Interviewer: The target is the putative auto-transporter adhesin head GIN domain-containing protein from Pseudopedobacter.

Target sequence: MRYIIRMIMIALLLSSCTKDVVRGEGPIESVLRTDDIAGTFNTIRINGEADIYISYGTTKRLELQAYRNLLPLFETRIQGEKLILEYKDGHRIRNNNIKIYLTVSFLPNIEVNGNCKVRFTNDFPFQDGLYAEINGSGDIYYPQGDIKNTRFSINGSGDINAVDLNSVESTVNISGSGDVKVSVSEKLKVNISGSGKVFYKGRPLVEQHLSGSGKIISL

Starting nanobody: QVQLVESGGGLVQAGGSLRLSCAASGSISDVLSTGWYRQAPGKQRELVATIYLPGGTNYADSVKGRFTISRDNAKNTVYLQMNSLKPEDTAVYYCRHFLLEDGSIKSYWGQGTQVTVSS

Here is the predicted structure of the unmutated complex.
Amino acid sequence: MRYIIRMIMIALLLSSCTKDVVRGEGPIESVLRTDDIAGTFNTIRINGEADIYISYGTTKRLELQAYRNLLPLFETRIQGEKLILEYKDGHRIRNNNIKIYLTVSFLPNIEVNGNCKVRFTNDFPFQDGLYAEINGSGDIYYPQGDIKNTRFSINGSGDINAVDLNSVESTVNISGSGDVKVSVSEKLKVNISGSGKVFYKGRPLVEQHLSGSGKIISL
Amino acid sequence: QVQLVESGGGLVQAGGSLRLSCAASGSISDVLSTGWYRQAPGKQRELVATIYLPGGTNYADSVKGRFTISRDNAKNTVYLQMNSLKPEDTAVYYCRHFLLEDGSIKSYWGQGTQVTVSS
């Protein structure tokens, strides 16, 4: 009796010190989350690992595709001006296959915390500003477009390919490794700490601050 | 390299229907999105309809309720069903696929098919 109670208490303590592990399994299903994006946002924050596809359209849409048992654990909510995309707290996901399909009428700012791949599927109209930030690893592939001012940051590793976004001014910050490609007509400011590289098209005035083995390469 | 061929254009009376096809030389399962565009004489090319992964669609206001875009992966073909056609729909219609290639979002155009709507 006493040993069983002690073993149960030790097991409960160990369970409370670790997150529950959930392995993705079963059929792949889709769920529509368009009601979760009825509010206003300008930024997408993706926490964890995911594949996201962003399309231009005049009617908003949000759809998730994953193993059936993973879908109830994935949250989609607007908080402030940000669409938050993440699994619920208290879970560690194994065999994650989440795909996120978002339709919006503007290029959102992107914040990746973890390992995500972000693809834009078609052209977007002109807008004044855009930023993206990768904390961790991941890749962002931008479509063709015209964005007056851009700001791109990588803290960790990963790549941002914005070579087909034509900008007037761009700021690029890399702490760690990873590559950023941009097209800039007037001003390019680059800060690299580590071994990352910035590739650029155009003939901007270049201001650079390099610490480590990083490079800036004209295309 | 993806080759795209449009077909199904022609001459039709106002109020009639046409179905355009955009056949690809290979699988379209990796195509991120497909757009149908049109260009009337003396006008700029305009987007008419889009289908994007996993199956969402978007339409220009001028064709909503009359045109339907659809995708058949087994036939590697994207369709534009055009109903209740008007003389203002007269144009060359082009399809365009978007794909991720070598780390970049690339697109490919078909050669176009003429649609003529007589009054």

Designer: All structures and binding effects here are model predictions, so experiments might show something different.

Interviewer: Numbering each chain sequentially, what do S33L in the binder's CDR1 and Y52T and P54L in CDR2 do?

Designer: They bring a predicted gain, making this mutant the incumbent. Leu33 trades a hydrogen bond to the target's Thr121 backbone for packing against Asn122. Thr52 largely withdraws from target Ser55 and Thr103, while Leu54, like the proline, meets target Glu63 and Tyr101. The binder also shifts, bringing framework Leu47 against target Tyr56 and its Asn58 against target Thr59. No single substitution can take the credit.

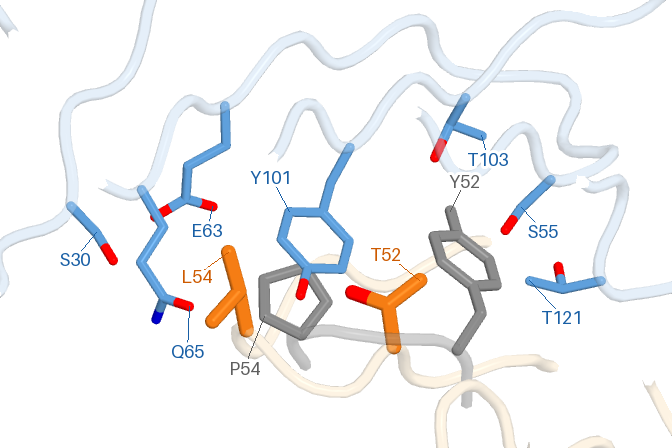
P54L and Y52T, with old side chains gray, new ones orange, and target residues including Ser55, Glu63 and Tyr101 blue. Each close-up shows one of several predicted models, with close polar atoms joined by dashes; some don't hold up in repeat predictions, and the text doesn't count them.

Interviewer: What about L32V, L33S and T52F on that background?

Designer: That mutant ranks far lower. Ser33 recovers the bond to target Thr121 and Phe52 reaches target Ser55, but the shorter Val32 loses target Tyr53, and Leu33's packing disappears. Reduced hydrophobic coverage by CDR1 may contribute.

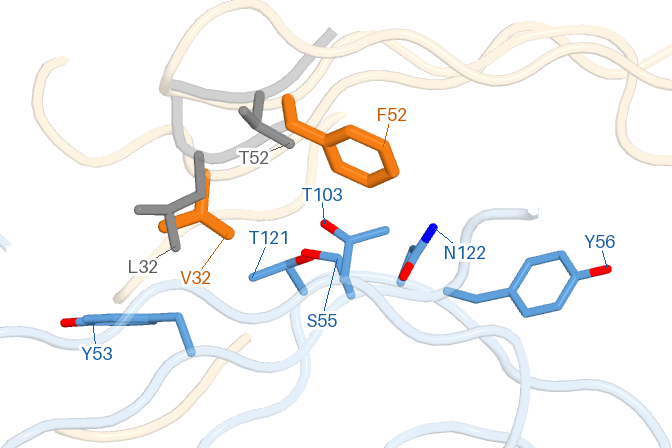
T52F and L32V near target Tyr53, Ser55 and Thr121.

Interviewer: And L100W, in CDR3?

Designer: A large predicted loss. Tryptophan keeps leucine's contact with target Arg119 and adds Tyr141, but binder Gly103 loses its backbone hydrogen bond to that arginine. The bulky ring may displace the loop.

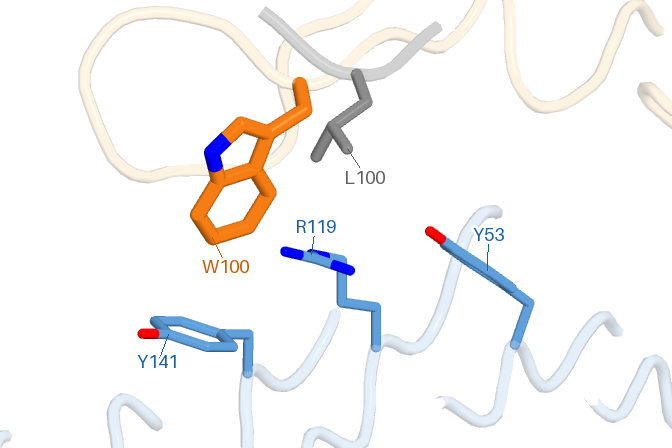
L100W with target Tyr53, Arg119 and Tyr141.

Interviewer: How do D30N and L32I in CDR1 fare?

Designer: They outperform the incumbent in silico and are kept. Neither residue at 30 touches the target steadily, and Ile32 covers target Tyr53 and Thr121 as leucine does. Neighbouring Leu33 gains target Ser55 and Thr121, and Leu54 gains target Gln65, so the loops may settle more snugly.

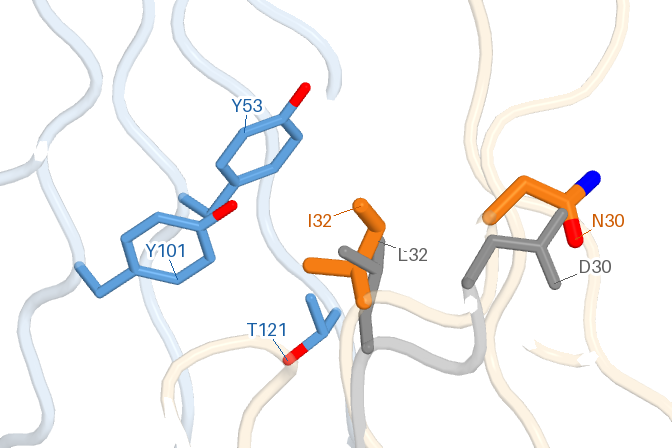
L32I and D30N with target Tyr53, Tyr101 and Thr121.

Interviewer: What happens with L54Y and L100P?

Designer: The mutant ranks far worse. The incumbent's Leu54 lies against target Glu63, Gln65 and Tyr101, and its Leu100 against target Arg119. With both replaced, the binder cannot be placed reliably, so contacts offer no explanation.

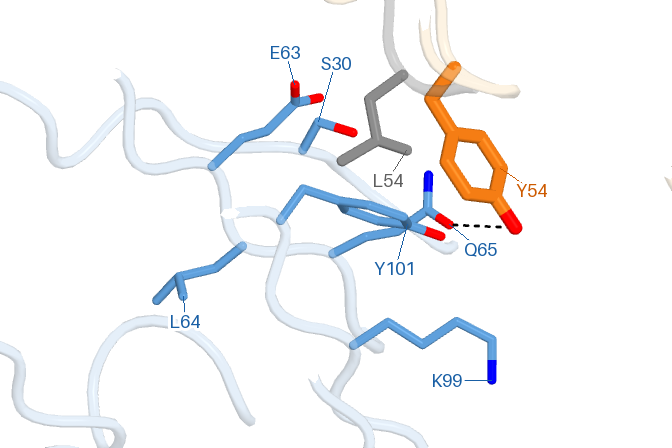
L54Y near target Glu63, Gln65 and Tyr101.

Interviewer: And L54Y paired with F98Y in CDR3?

Designer: Another large predicted loss. Tyr54 hydrogen-bonds to target Gln65 but leaves Glu63, while Tyr98 keeps phenylalanine's contacts with target Thr121 and Asn122. Either hydroxyl could be costly to bury, but the two effects aren't separated.

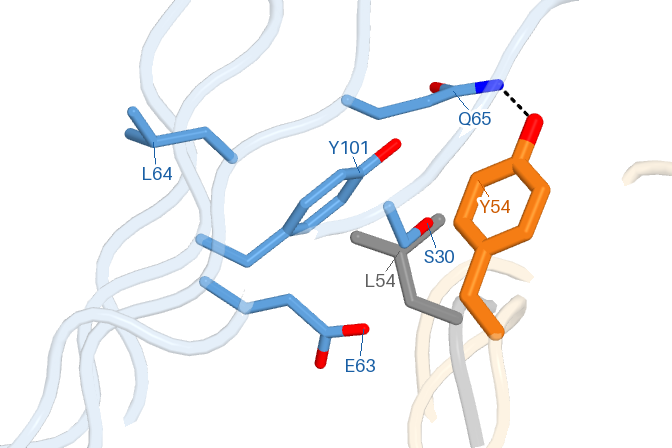
L54Y with target Ser30, Glu63, Gln65 and Tyr101.

Interviewer: What does L53D do in CDR2?

Designer: It ranks higher and becomes the incumbent. Leucine only grazes target Tyr101, whereas aspartate rests against it and forms a hydrogen bond, plausibly because a carboxylate suits the tyrosine's hydroxyl. Binder Thr52 now meets that tyrosine too, and in CDR3, Ser104 reaches target Tyr141 and Ile105 reaches target Thr121.

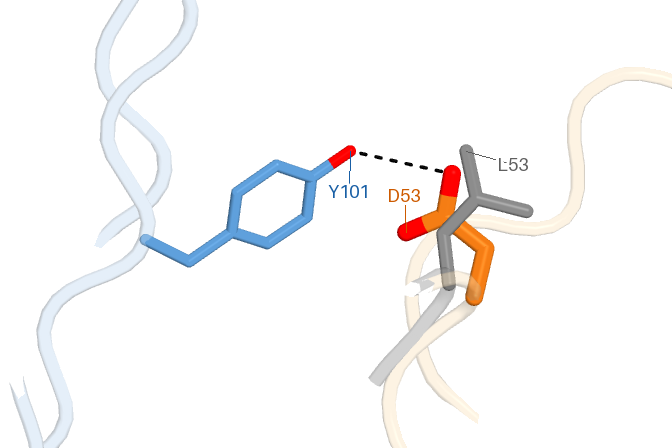
L53D beside target Tyr101.

Interviewer: How about L33Y, T52I and I105Q, one in each CDR?

Designer: They underperform heavily in silico. Tyr33 hydrogen-bonds to target Asn122 but loses Ser55, and Ile52 stays on target Tyr101. Gln105 bonds to target Arg119 but gives up Tyr53 and Thr121. Binder Arg96 also loses its salt bridge to target Asp123. The new hydrogen bonds apparently don't repay those losses.

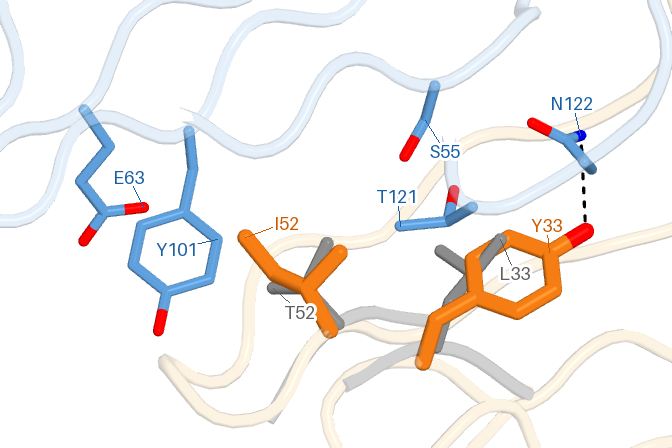
L33Y and T52I near target Ser55, Tyr101 and Asn122.

Interviewer: And I32L, T52Y and D53I?

Designer: Together they rank far lower. Leu32 adds target Thr121, and Tyr52 moves from target Tyr101 to Ser55, Thr103 and the Tyr56 backbone. However, Ile53 cannot hydrogen-bond to target Tyr101, and binder Tyr59 and Lys64 lose their bonds to target Thr58 and Thr59. Those polar links may matter more than the added packing.

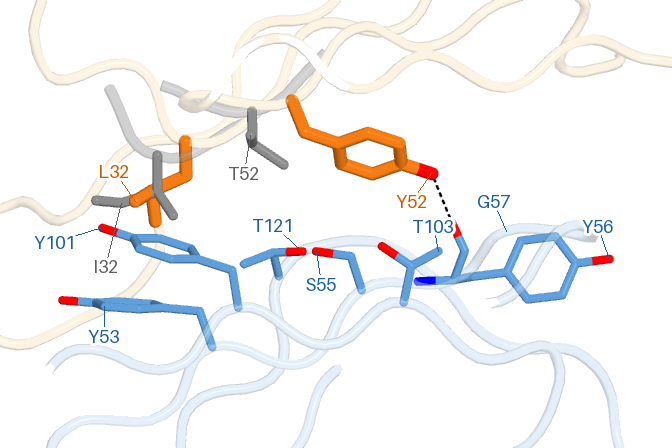
I32L and T52Y near target Tyr53, Ser55, Tyr56 and Thr103.

Interviewer: What comes of L33P with G56N in CDR2?

Designer: A large predicted loss, with no dependable model of the complex. In the incumbent, Leu33 spans target Ser55, Thr121 and Asn122, while Gly56 skims target Arg61 and Glu63. Adding proline or removing glycine restricts the backbone, which might distort these loops.

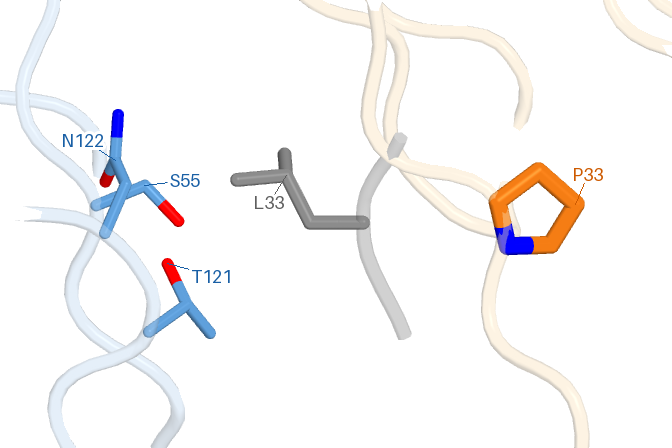
L33P overlaid on the incumbent's pose, with target Ser55, Thr121 and Asn122.

Interviewer: Suppose G56N comes with T57R and L100V.

Designer: That ranks far worse, and its placement is again uncertain. Binder Thr57 lies at the edge of target Arg61, so an arginine there might be repelled, and valine might fall short of target Arg119. Both ideas are conjecture.

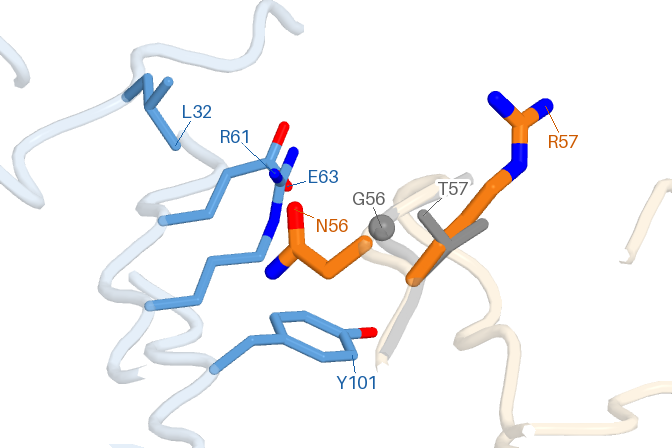
G56N and T57R overlaid on the incumbent's pose, near target Arg61 and Glu63.

Interviewer: What about L100P and I105L, both in CDR3?

Designer: The predicted loss is large. Pro100 lets go of target Arg119, and Leu105 keeps target Tyr53 and Arg119 but loses Thr121. The binder shifts, and its Leu33 leaves target Ser55 and Asn122, suggesting that the disturbance spreads to CDR1.

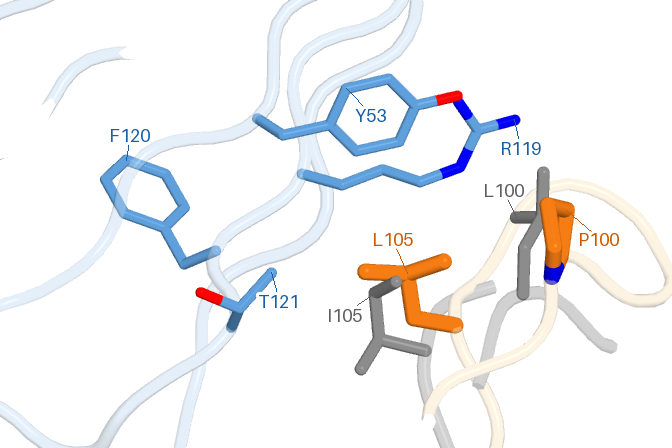
I105L and L100P with target Tyr53, Arg119 and Thr121.

Interviewer: And L33I alone?

Designer: It ranks lower. Isoleucine retains target Thr121 but misses Ser55 and Asn122. The side chains are the same size, so branching nearer the backbone probably fits this spot less well.

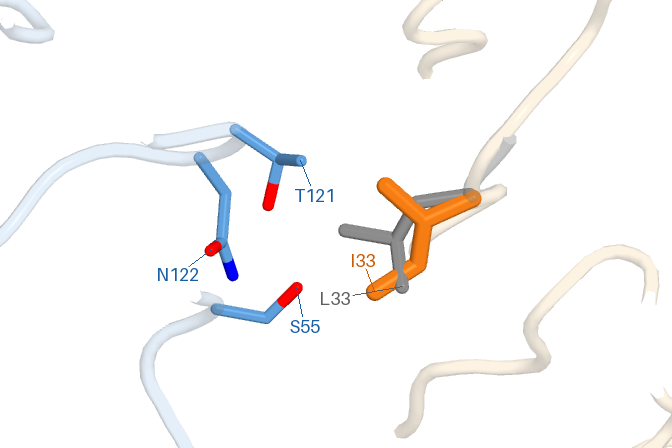
L33I beside target Ser55, Thr121 and Asn122.

Interviewer: How does T52G do?

Designer: It underperforms sharply in silico, with no trustworthy binding arrangement. Glycine removes the side chain that rests on target Tyr101 and may also loosen CDR2.

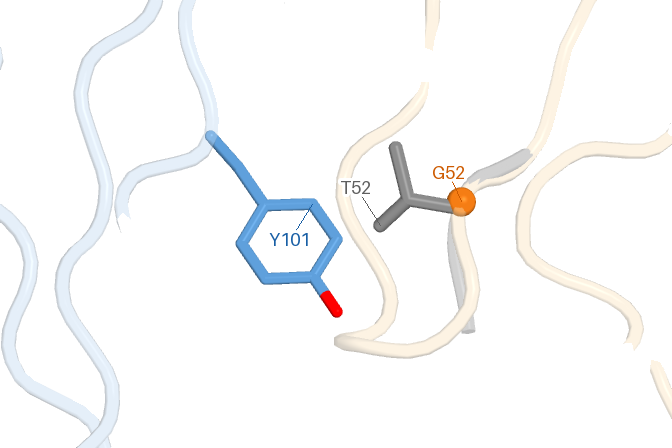
T52G overlaid on the incumbent's pose, with target Tyr101.

Interviewer: What does I105L do by itself?

Designer: It ranks worse. Both isomers touch target Tyr53, Arg119 and Thr121, so the contacts don't explain the difference.

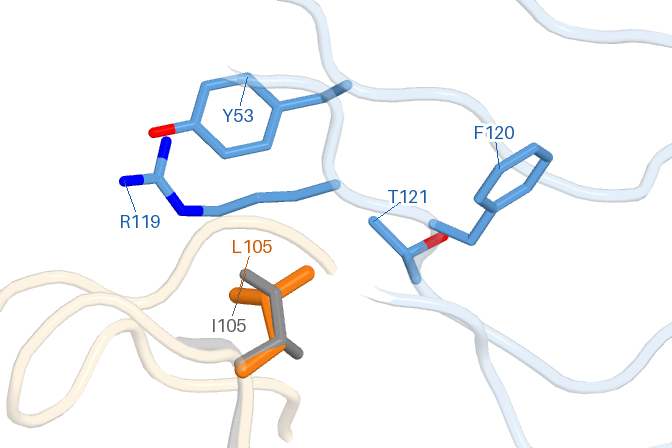
I105L with target Tyr53, Arg119, Phe120 and Thr121.

Interviewer: And N58S and Y59R in CDR2, with S104G in CDR3?

Designer: A predicted loss. Ser58 lacks asparagine's hydrogen bonds to the target backbone at Thr58 and Thr59, perhaps because it is too short. Binder Arg59 preserves the backbone bond to target Thr58, while Gly104 loses most contact with target Tyr141.

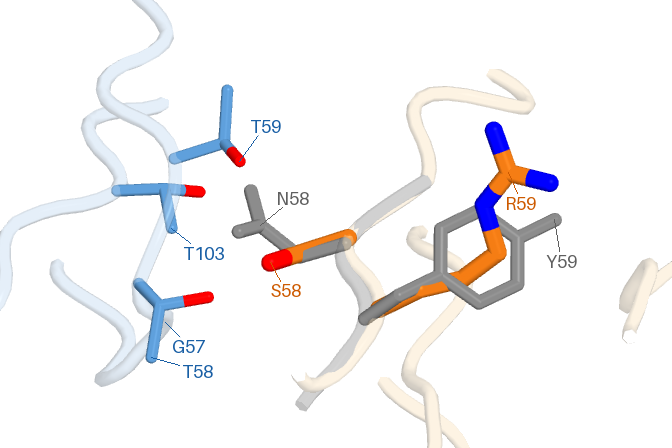
N58S and Y59R near target Gly57, Thr58 and Thr59.

Interviewer: What about L54F?

Designer: It ranks far lower. Phenylalanine keeps target Glu63, Gln65 and Tyr101 and adds Ser30, while binder Asn58 comes away from target Gly57. The ring may nudge CDR2 out of place, though the contacts hardly account for so large a drop.

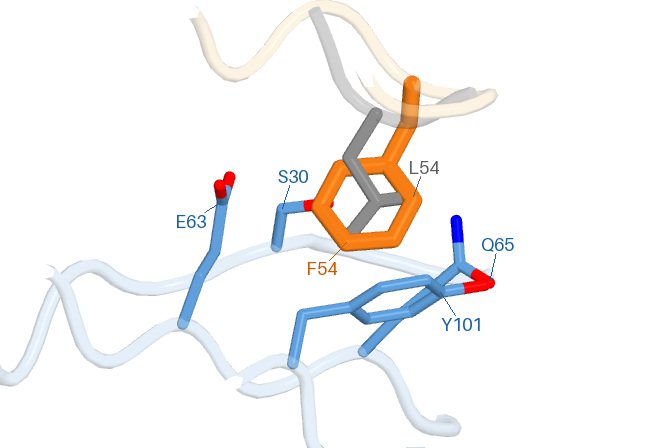
L54F with target Ser30, Glu63, Gln65 and Tyr101.

Interviewer: Which design comes out best overall?

Designer: The one carrying D30N, L32I, S33L, Y52T, L53D and P54L. It ranks far better than the starting nanobody, and its interface is predicted with confidence.

Final sequence: QVQLVESGGGLVQAGGSLRLSCAASGSISNVILTGWYRQAPGKQRELVATITDLGGTNYADSVKGRFTISRDNAKNTVYLQMNSLKPEDTAVYYCRHFLLEDGSIKSYWGQGTQVTVSS

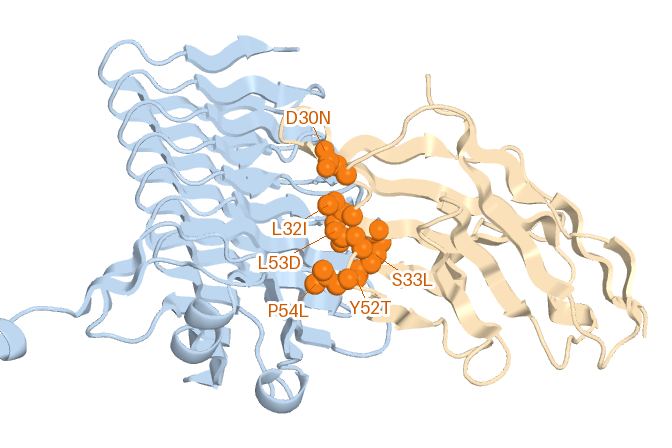
The final complex, with the target pale blue, the binder pale orange and side chains that differ from the start as orange spheres.

Interviewer: So what does this target want from a binder?

Designer: The predictions favor aliphatic side chains of particular shapes: Ile32 on target Tyr53; Leu33 across target Ser55, Thr121 and Asn122; Leu54 on target Glu63, Gln65 and Tyr101; Leu100 on target Arg119; and Ile105 among target Tyr53, Arg119 and Thr121.

They also favor compact Thr52 and hydrogen-bonding Asp53 at target Tyr101, and binder Asn58 along the target's Thr58–Thr59 backbone. The best design keeps Arg96 paired with target Asp123 and Phe98 on target Thr121 and Asn122, though neither is substituted alone.

They disfavor aromatics at binder positions 54 and 100, glycine at 52, and swapping leucine and isoleucine at 33 or 105. Prolines at 33 or 100 and aromatics at 52 also look unfavorable, but are seen only alongside other substitutions. Touching more of the target does not by itself bring a predicted gain.